Side-chain choices in a minibinder against a DUF736 domain-containing protein

The target is a DUF736 domain-containing protein from Sphingopyxis.

Target sequence: MAAIGIVSGTIDKGFVGQIRTLSIRAAIEIRANRSKSADVQPDYRIWSDDVEIGAGWIRFSETSGKRYVSLNFAAPEFGPRRIYANLGRAAGQDRDDVFAILWNPVD

Starting binder sequence: SPLTIEEYQEIANAAFDELAEVLKNASGAKKQKFHAAFMAVDLKFYVAVRNGDEVDAKKFEGGLQEVIEEARND

Predicted complex (target, then binder):
């Protein structure tokens, strides 16, 4: 997995930060979907400069039972394919409110 | 005075644009190596800024510039 960004925040409140890939640099907000009324709606919507560029979901790890956030970026800036990532804790840091955006290139 | 989040972003973005130009025609392996090295420095200093540590803008810029110079010389 490769880190393509850094955000800070909490699962309950959402996250702010940036994406940095060799082709895309954007400030982003991962806003909690407080008006969520159905399970099919995402837990977060991802914004850059008032444009929605993706969504996020709270998932549970079957191995650890811990919550984690998965992200899907789908906007013209990212090309024709979706970008899937997870928020994860970076090695060697102990803050509870800082996460790396970890891209999984399996697709 | 401590480096603000906004100043951190400006420095990181400018340095990353420079790295991207250096790596424009690099192999995929070279791109991945130096992108990962950049992000490690970026994250380390982001954590320091969020902790409220005294972060010197020149030290941050210097750390990023070391990655860029290694990429140029590789």
């Amino acid at each position: 997995m490769a880190a393509i960004g850094i955000v800070s925040g909490t699962i309950d409140k959402g996250f702010v930060g940036q994406i940095r890939t060799l082709s895309i640099r954007a400030a982003i907000e991962i806003r909690a979907n407080r008006s969520k009324s159905a399970d099919v709606q995402p837990d977060y919507r991802i914004w850059s400069d008032d444009v929605e560029i993706g969504a996020g979901w709270i998932r549970f790890s079957e191995t650890s039972g811990k919550r984690y956030v998965s992200l899907n970026f789908a906007a013209p800036e990212f090309g024709p394919r979706r970008i899937y990532a997870n928020l994860g804790r970076a090695a060697g840091q102990d803050r509870d409110d800082v996460f790396a955006i970890l891209w999984n290139p399996v697709d | 005075s401590p480096l603000t989040i906004e100043e951190y972003q400006e420095i990181a973005n400018a340095a990353f644009d420079e790295l991207a130009e250096v790596l424009k025609n690099a192999s995929g392996a070279k791109k991945q190596k130096f992108h990962a090295a950049f992000m490690a420095v970026d994250l380390k200093f982001y954590v320091a800024v969020r902790n409220g540590d005294e972060v010197d803008a020149k030290k941050f810029e210097g750390g990023l510039q070391e990655v860029i110079e290694e990429a140029r010389n590789d």

All structures and binding effects here are computed rather than measured, so any of them may be mistaken.

Problem. The starting design is our first running best. What does M39→V, in the binder's second helix, do to it?

Solution. The variant is predicted to bind far more weakly. M39 lies against the target's strand residues G5 and I6, whereas valine yields no reliable complex. Glycine has no side chain to meet the binder halfway, so a short, branched valine probably cannot span the gap. M39 stays.

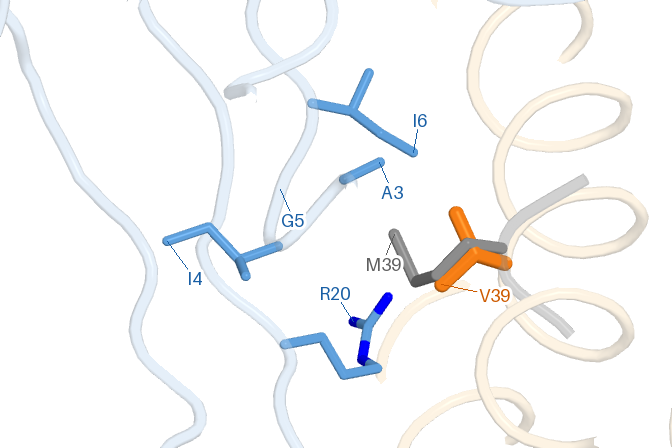
M39→V beside target A3, I4, G5, I6 and R20, with the old side chain gray, the new one orange and target residues blue. Here and below, any dashes link polar atoms that lie close in one sampled model; some don't hold up in repeat predictions, and the text doesn't count them.

Problem. Y46→F removes a hydroxyl from the second helix. Does it matter?

Solution. Here it does: predicted binding is weaker. Y46 rests on the target's I6, S8 and V98 and hydrogen-bonds to S8. Phenylalanine cannot make that bond, but the variant's placement is too uncertain to establish this as the cause. We keep tyrosine.

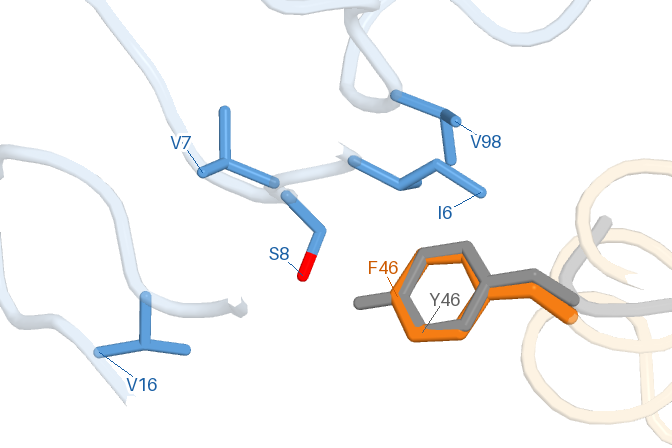
Y46→F with target I6, V7, S8, V16 and V98.

Problem. What if the first helix gains a hydroxyl, through F16→Y?

Solution. This variant is also predicted to bind more weakly, and F16 remains. Its ring sits among the target's R20, T21, L22 and R25. No dependable pose emerges with tyrosine, whose polar tip may be hard to accommodate there.

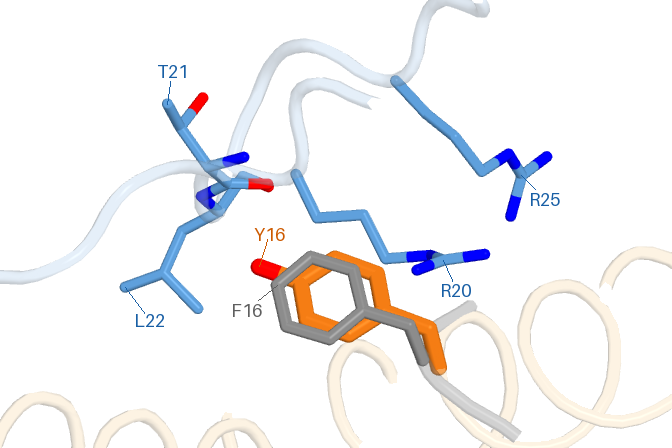
F16→Y with target R20, T21, L22 and R25.

Problem. Q9→N shortens an amide side chain in the first helix by one carbon. What follows?

Solution. The variant is predicted to bind more tightly and becomes the running best. Q9 only grazes the target's Q18 and R20, while N9 settles against Q18 and hydrogen-bonds to R20. The binder's Y8 gains a hydrogen bond to R20 too. The shorter amide seems better placed to meet this strand.

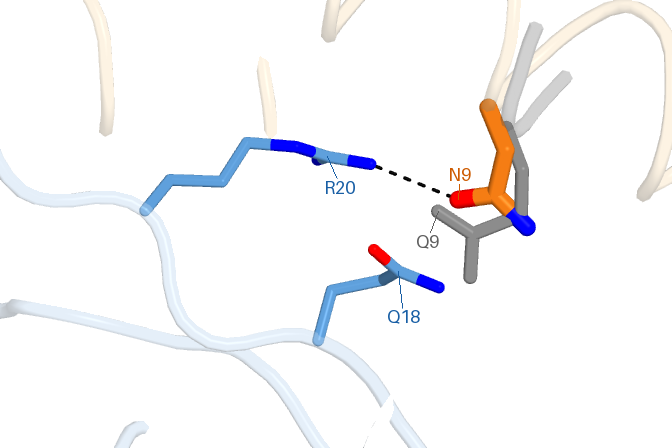
Q9→N with target Q18 and R20.

Problem. With N9 in place, how does N51→D, a new negative charge in the second helix, fare?

Solution. Binding is predicted to weaken, so N51 stays. Both side chains touch the target's loop residue R95, and aspartate turns a hydrogen bond with it into a salt bridge. That looks favorable, so the contacts do not explain the result. The cost of drawing water away from a charge may contribute.

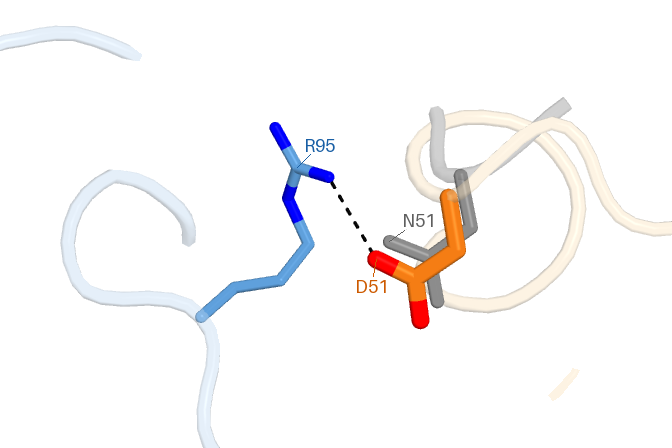
N51→D with target R95.

Problem. Y8→R puts a positive charge in the first helix. Which way does binding move?

Solution. The variant is expected to bind more weakly and is set aside. Tyrosine's hydrogen bond to the target's R20 gives way to two positive charges close together. The binder's N9 loses its hold on Q18 and R20, although M39 now touches R20. Repulsion plausibly unsettles this polar cluster.

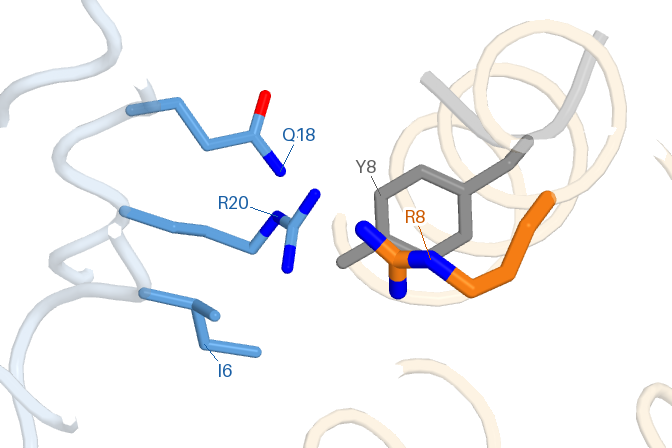
Y8→R with target I6, Q18 and R20.

Problem. Take D17→Y and L23→M in the first helix together with M39→I in the second. What is their joint effect?

Solution. Predicted binding is far weaker, and none is kept. In the running best, D17 forms a salt bridge with the target's R25, L23 touches its L22, and M39 covers its A3, G5 and I6. The variant cannot be placed with confidence. Losing the charge pair or branching at position 39 could each hurt, but their effects cannot be separated.

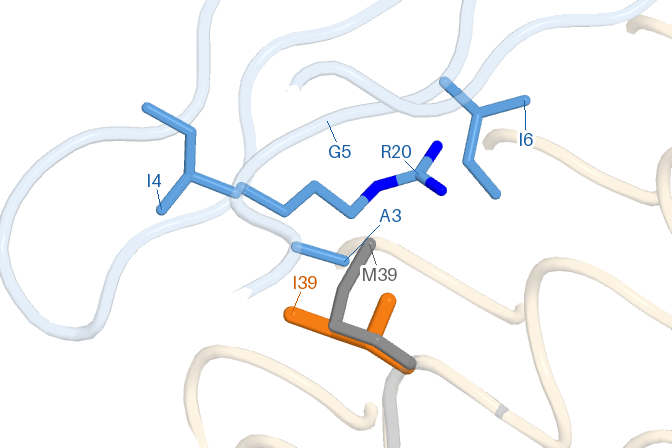
M39→I, laid onto the earlier design's pose, with target A3, I4, G5, I6 and R20.

Problem. R50→F trades a charge for an aromatic ring in the second helix. How does the trade work out?

Solution. The variant is predicted to bind far more weakly. R50 sits near the target's like-charged R95, but also hydrogen-bonds to its S8 and forms a salt bridge with its D97. Phenylalanine touches S8 and R95 and makes a backbone hydrogen bond to R95, while the binder's Y46 picks up target V7. These contacts apparently cannot replace the polar ones lost, and the running best stands.

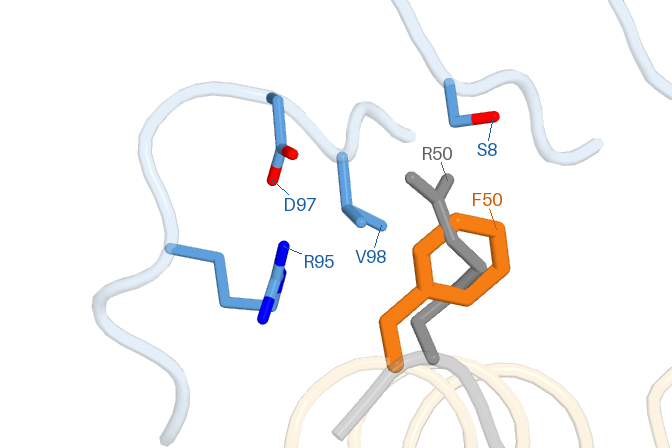
R50→F with target S8, R95, D97 and V98.

Problem. What happens when N9→M and F16→Y in the first helix join L43→V in the second?

Solution. Much weaker binding is predicted, with no trustworthy pose, and all three are dropped. Methionine cannot reproduce N9's hydrogen bond to the target's R20, and valine has less reach than L43, which touches target I6 and A90. F16→Y is unfavorable alone, but its share of this loss is unknown.

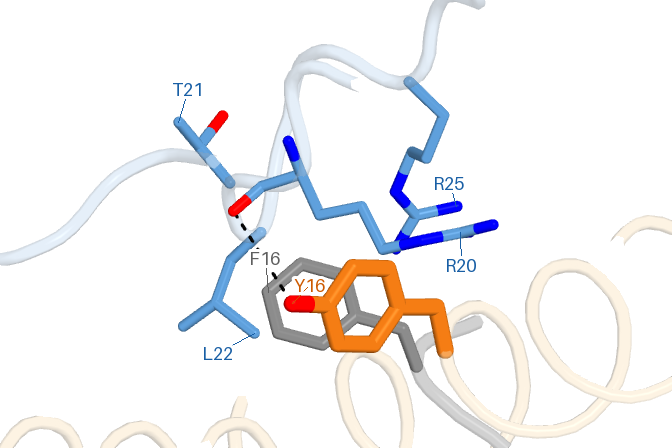
F16→Y with target R20, T21, L22 and R25.

Problem. H35→Y places a larger ring in the second helix. What would you expect?

Solution. This variant is predicted to bind much more weakly, so histidine stays. H35 touches the target's I4 and hydrogen-bonds to the backbone of its R20. Tyrosine gives no convincing complex. A backbone partner has little freedom to move, so the longer side chain probably overshoots it.

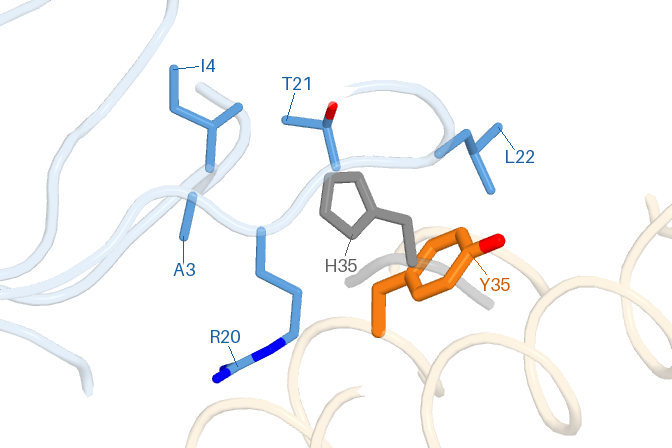
H35→Y with target A3, I4, R20, T21 and L22.

Problem. F16→M replaces a ring in the first helix with a flexible chain. What does that do?

Solution. The variant is predicted to bind far more tightly and takes over as the running best. M16 touches the same target residues as F16: R20, T21, L22 and R25. The new contacts come from its binder neighbors, as A12 meets R20, N13 meets R25 and L19 meets L22. Methionine may mold to this surface better than either aromatic ring, letting the helix settle closer.

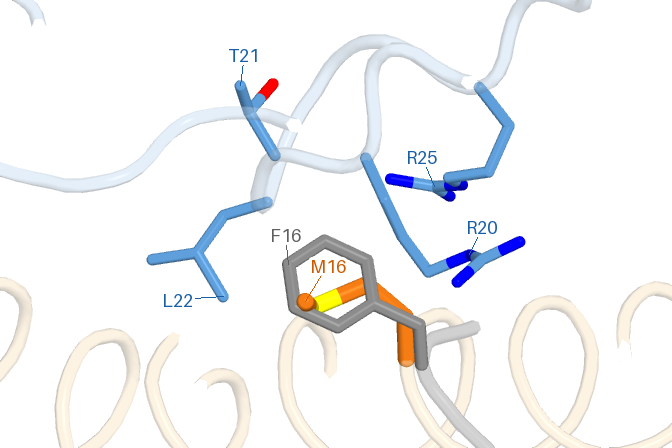
F16→M with target R20, T21, L22 and R25.

Problem. Now that the binder carries N9 and M16, what does Y46→F do?

Solution. Predicted binding is about the same, and Y46 is retained. Phenylalanine still rests on the target's I6, S8 and V98, although S8 loses its hydrogen bonds to binder positions 46 and 50. The same mutation hurts the starting design, so perhaps a better seated first helix makes the hydroxyl dispensable.

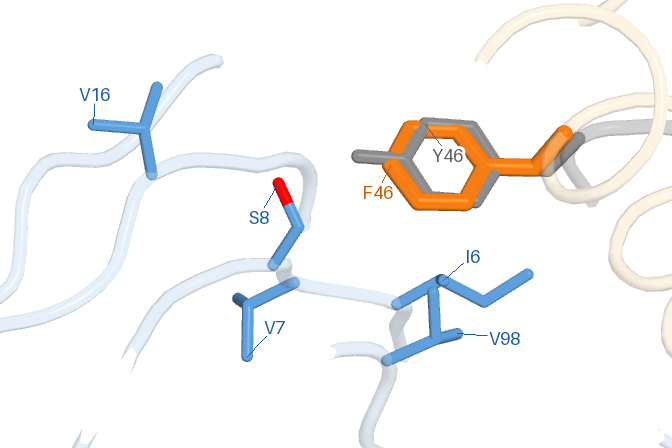
Y46→F with target I6, V7, S8, V16 and V98.

Problem. A12→W greatly enlarges a side chain in the first helix. How does the binder respond?

Solution. It is predicted to bind far more weakly, so alanine stays. The methyl group of A12 lies against the target's R20, and with tryptophan the binder finds no well-defined position. There is probably no room for so large a ring beside that arginine.

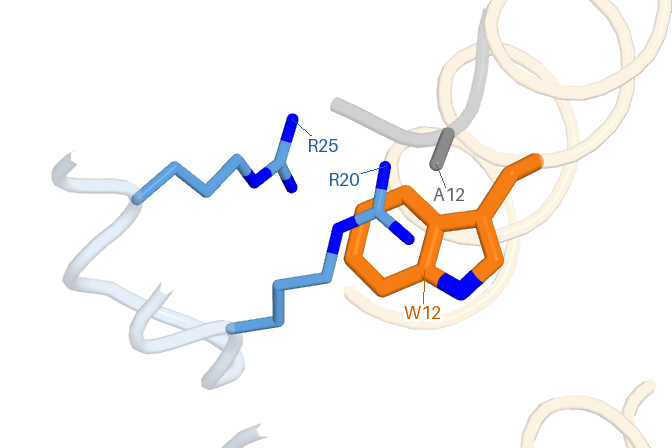
A12→W with target R20 and R25.

Problem. Consider L43→I and R50→K in the second helix, with D56→K in the third. Where does this combination land?

Solution. Tighter binding is predicted, and all three pass into the running best. I43 keeps leucine's contacts with the target's I6 and A90. K50 keeps the hydrogen bond to target S8, now also lying against it, and stays close to R95, but loses the salt bridge to D97 and the backbone hydrogen bond to R95. Position 56 has no lasting target contact either way. Elsewhere, the binder's K44 reaches target G92 and its V47 reaches target V98. The added packing may help, but no single mutation can take the credit.

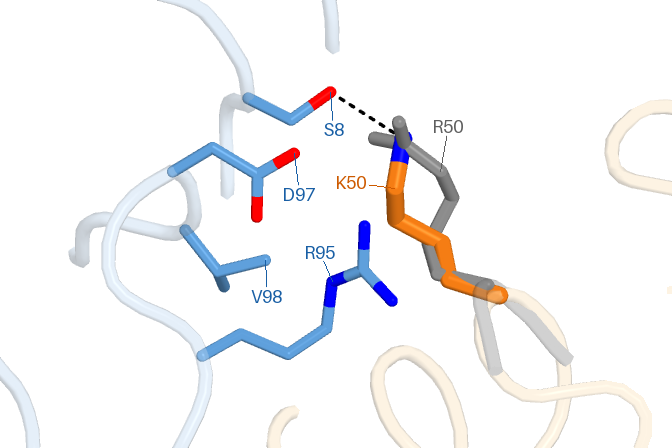
R50→K with target S8, R95, D97 and V98.

Problem. How does Y46→F behave with I43 and K50 as its neighbors on the helix?

Solution. The variant is predicted to bind about as tightly as the running best, which stays. The ring keeps its contacts with the target's I6, S8 and V98 and loses only the hydrogen bond to S8. Packing appears to be enough in this setting.

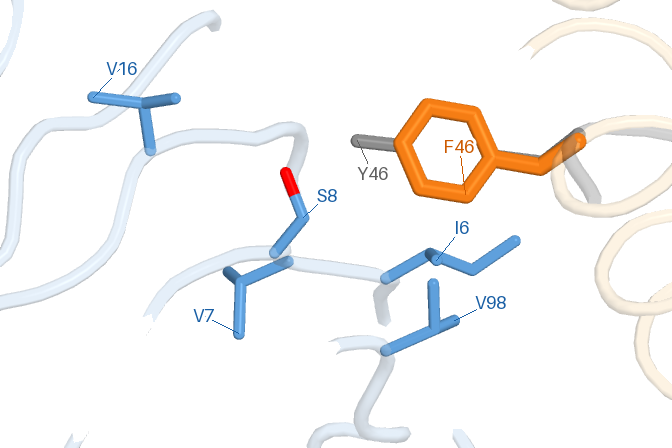
Y46→F with target I6, V7, S8, V16 and V98.

Problem. Suppose S1→N, at the binder's amino terminus, accompanies Y46→F and N51→D. What is the net result?

Solution. Predicted binding is essentially unchanged, and none is adopted. Position 1 makes no steady contact before or after. F46 keeps the ring's packing without its hydrogen bond, and D51 swaps a hydrogen bond for a salt bridge with the target's R95. The binder's K50 gains target V98 but loses its bond to S8, and K44 leaves target G92. The earlier penalty for N51→D is not apparent here, for reasons the contacts leave open.

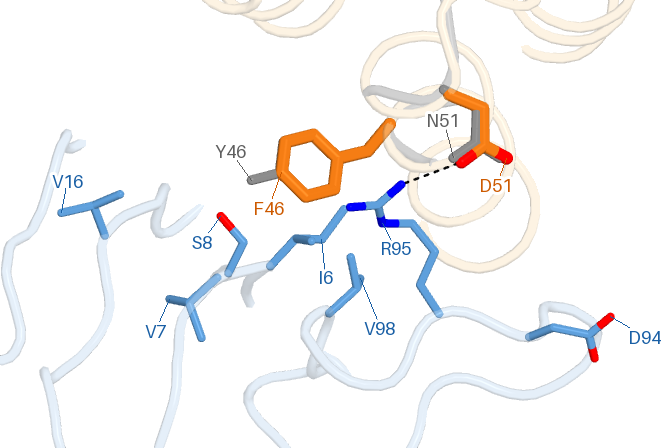
Y46→F and N51→D with target I6, V7, S8, V16, D94, R95 and V98.

Problem. Y46→H offers a smaller, more polar ring. What difference does it make?

Solution. Very little: the variant is predicted to bind about equally well, and tyrosine stays. Histidine touches the target's I6 and V98 but lets go of S8. The binder's K50 also loses its bond to S8, and K44 its contact with target G92. A new hydrogen bond from binder N13 to target Q18 may partly compensate.

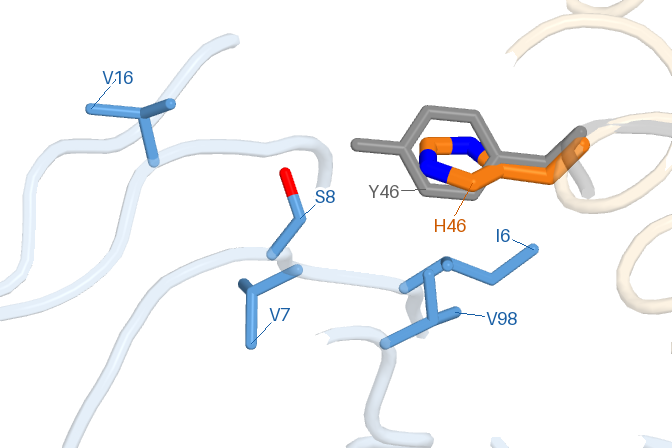
Y46→H with target I6, V7, S8, V16 and V98.

The best design overall carries Q9→N, F16→M, L43→I, R50→K and D56→K. It is predicted to bind far more tightly than the starting design, and its interface is modelled with confidence.

Final binder sequence: SPLTIEEYNEIANAAMDELAEVLKNASGAKKQKFHAAFMAVDIKFYVAVKNGDEVKAKKFEGGLQEVIEEARND

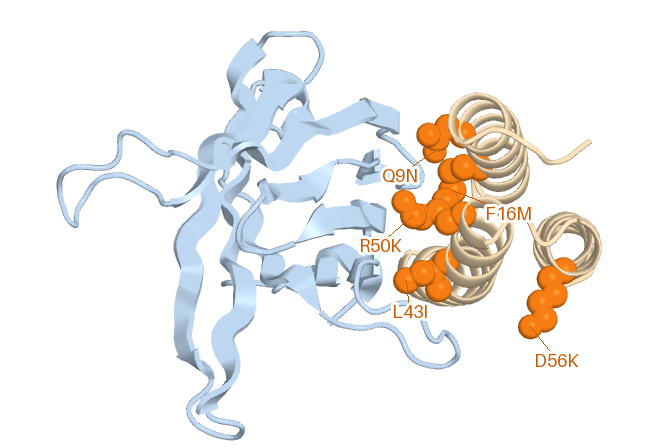
The whole final complex, with the target pale blue, the binder pale orange and the side chains that differ from the start as orange spheres.

What, then, does this target want? Along the binder's first helix, the predictions favor a close fit around the target's R20, L22 and R25. That means flexible, nonpolar methionine at 16, a small residue at 12, and neutral hydrogen-bonding partners for R20 at 8 and 9. The binder's D17 and D42 pair with target R25 and R20 respectively, though neither is tested alone.

Along the second helix, the predictions favor histidine at 35 to meet the target's backbone, and long, unbranched methionine at 39 to cover its A3, G5 and I6. Nonpolar side chains at 43 and 47 and a ring at 46 extend the packing toward target A90 and V98, and the ring's hydroxyl appears optional once N9 and M16 are present. Position 50 suits a long, positive side chain that can hydrogen-bond to target S8, and neutral asparagine suffices at 51.

The predictions argue against a positive charge at binder position 8, great bulk at 12, aromatic rings at 16, tyrosine at 35, a short, branched residue at 39 and phenylalanine at 50. They also show no benefit from adding a salt bridge at 51, so an attractive contact on paper is worth judging within the whole interface.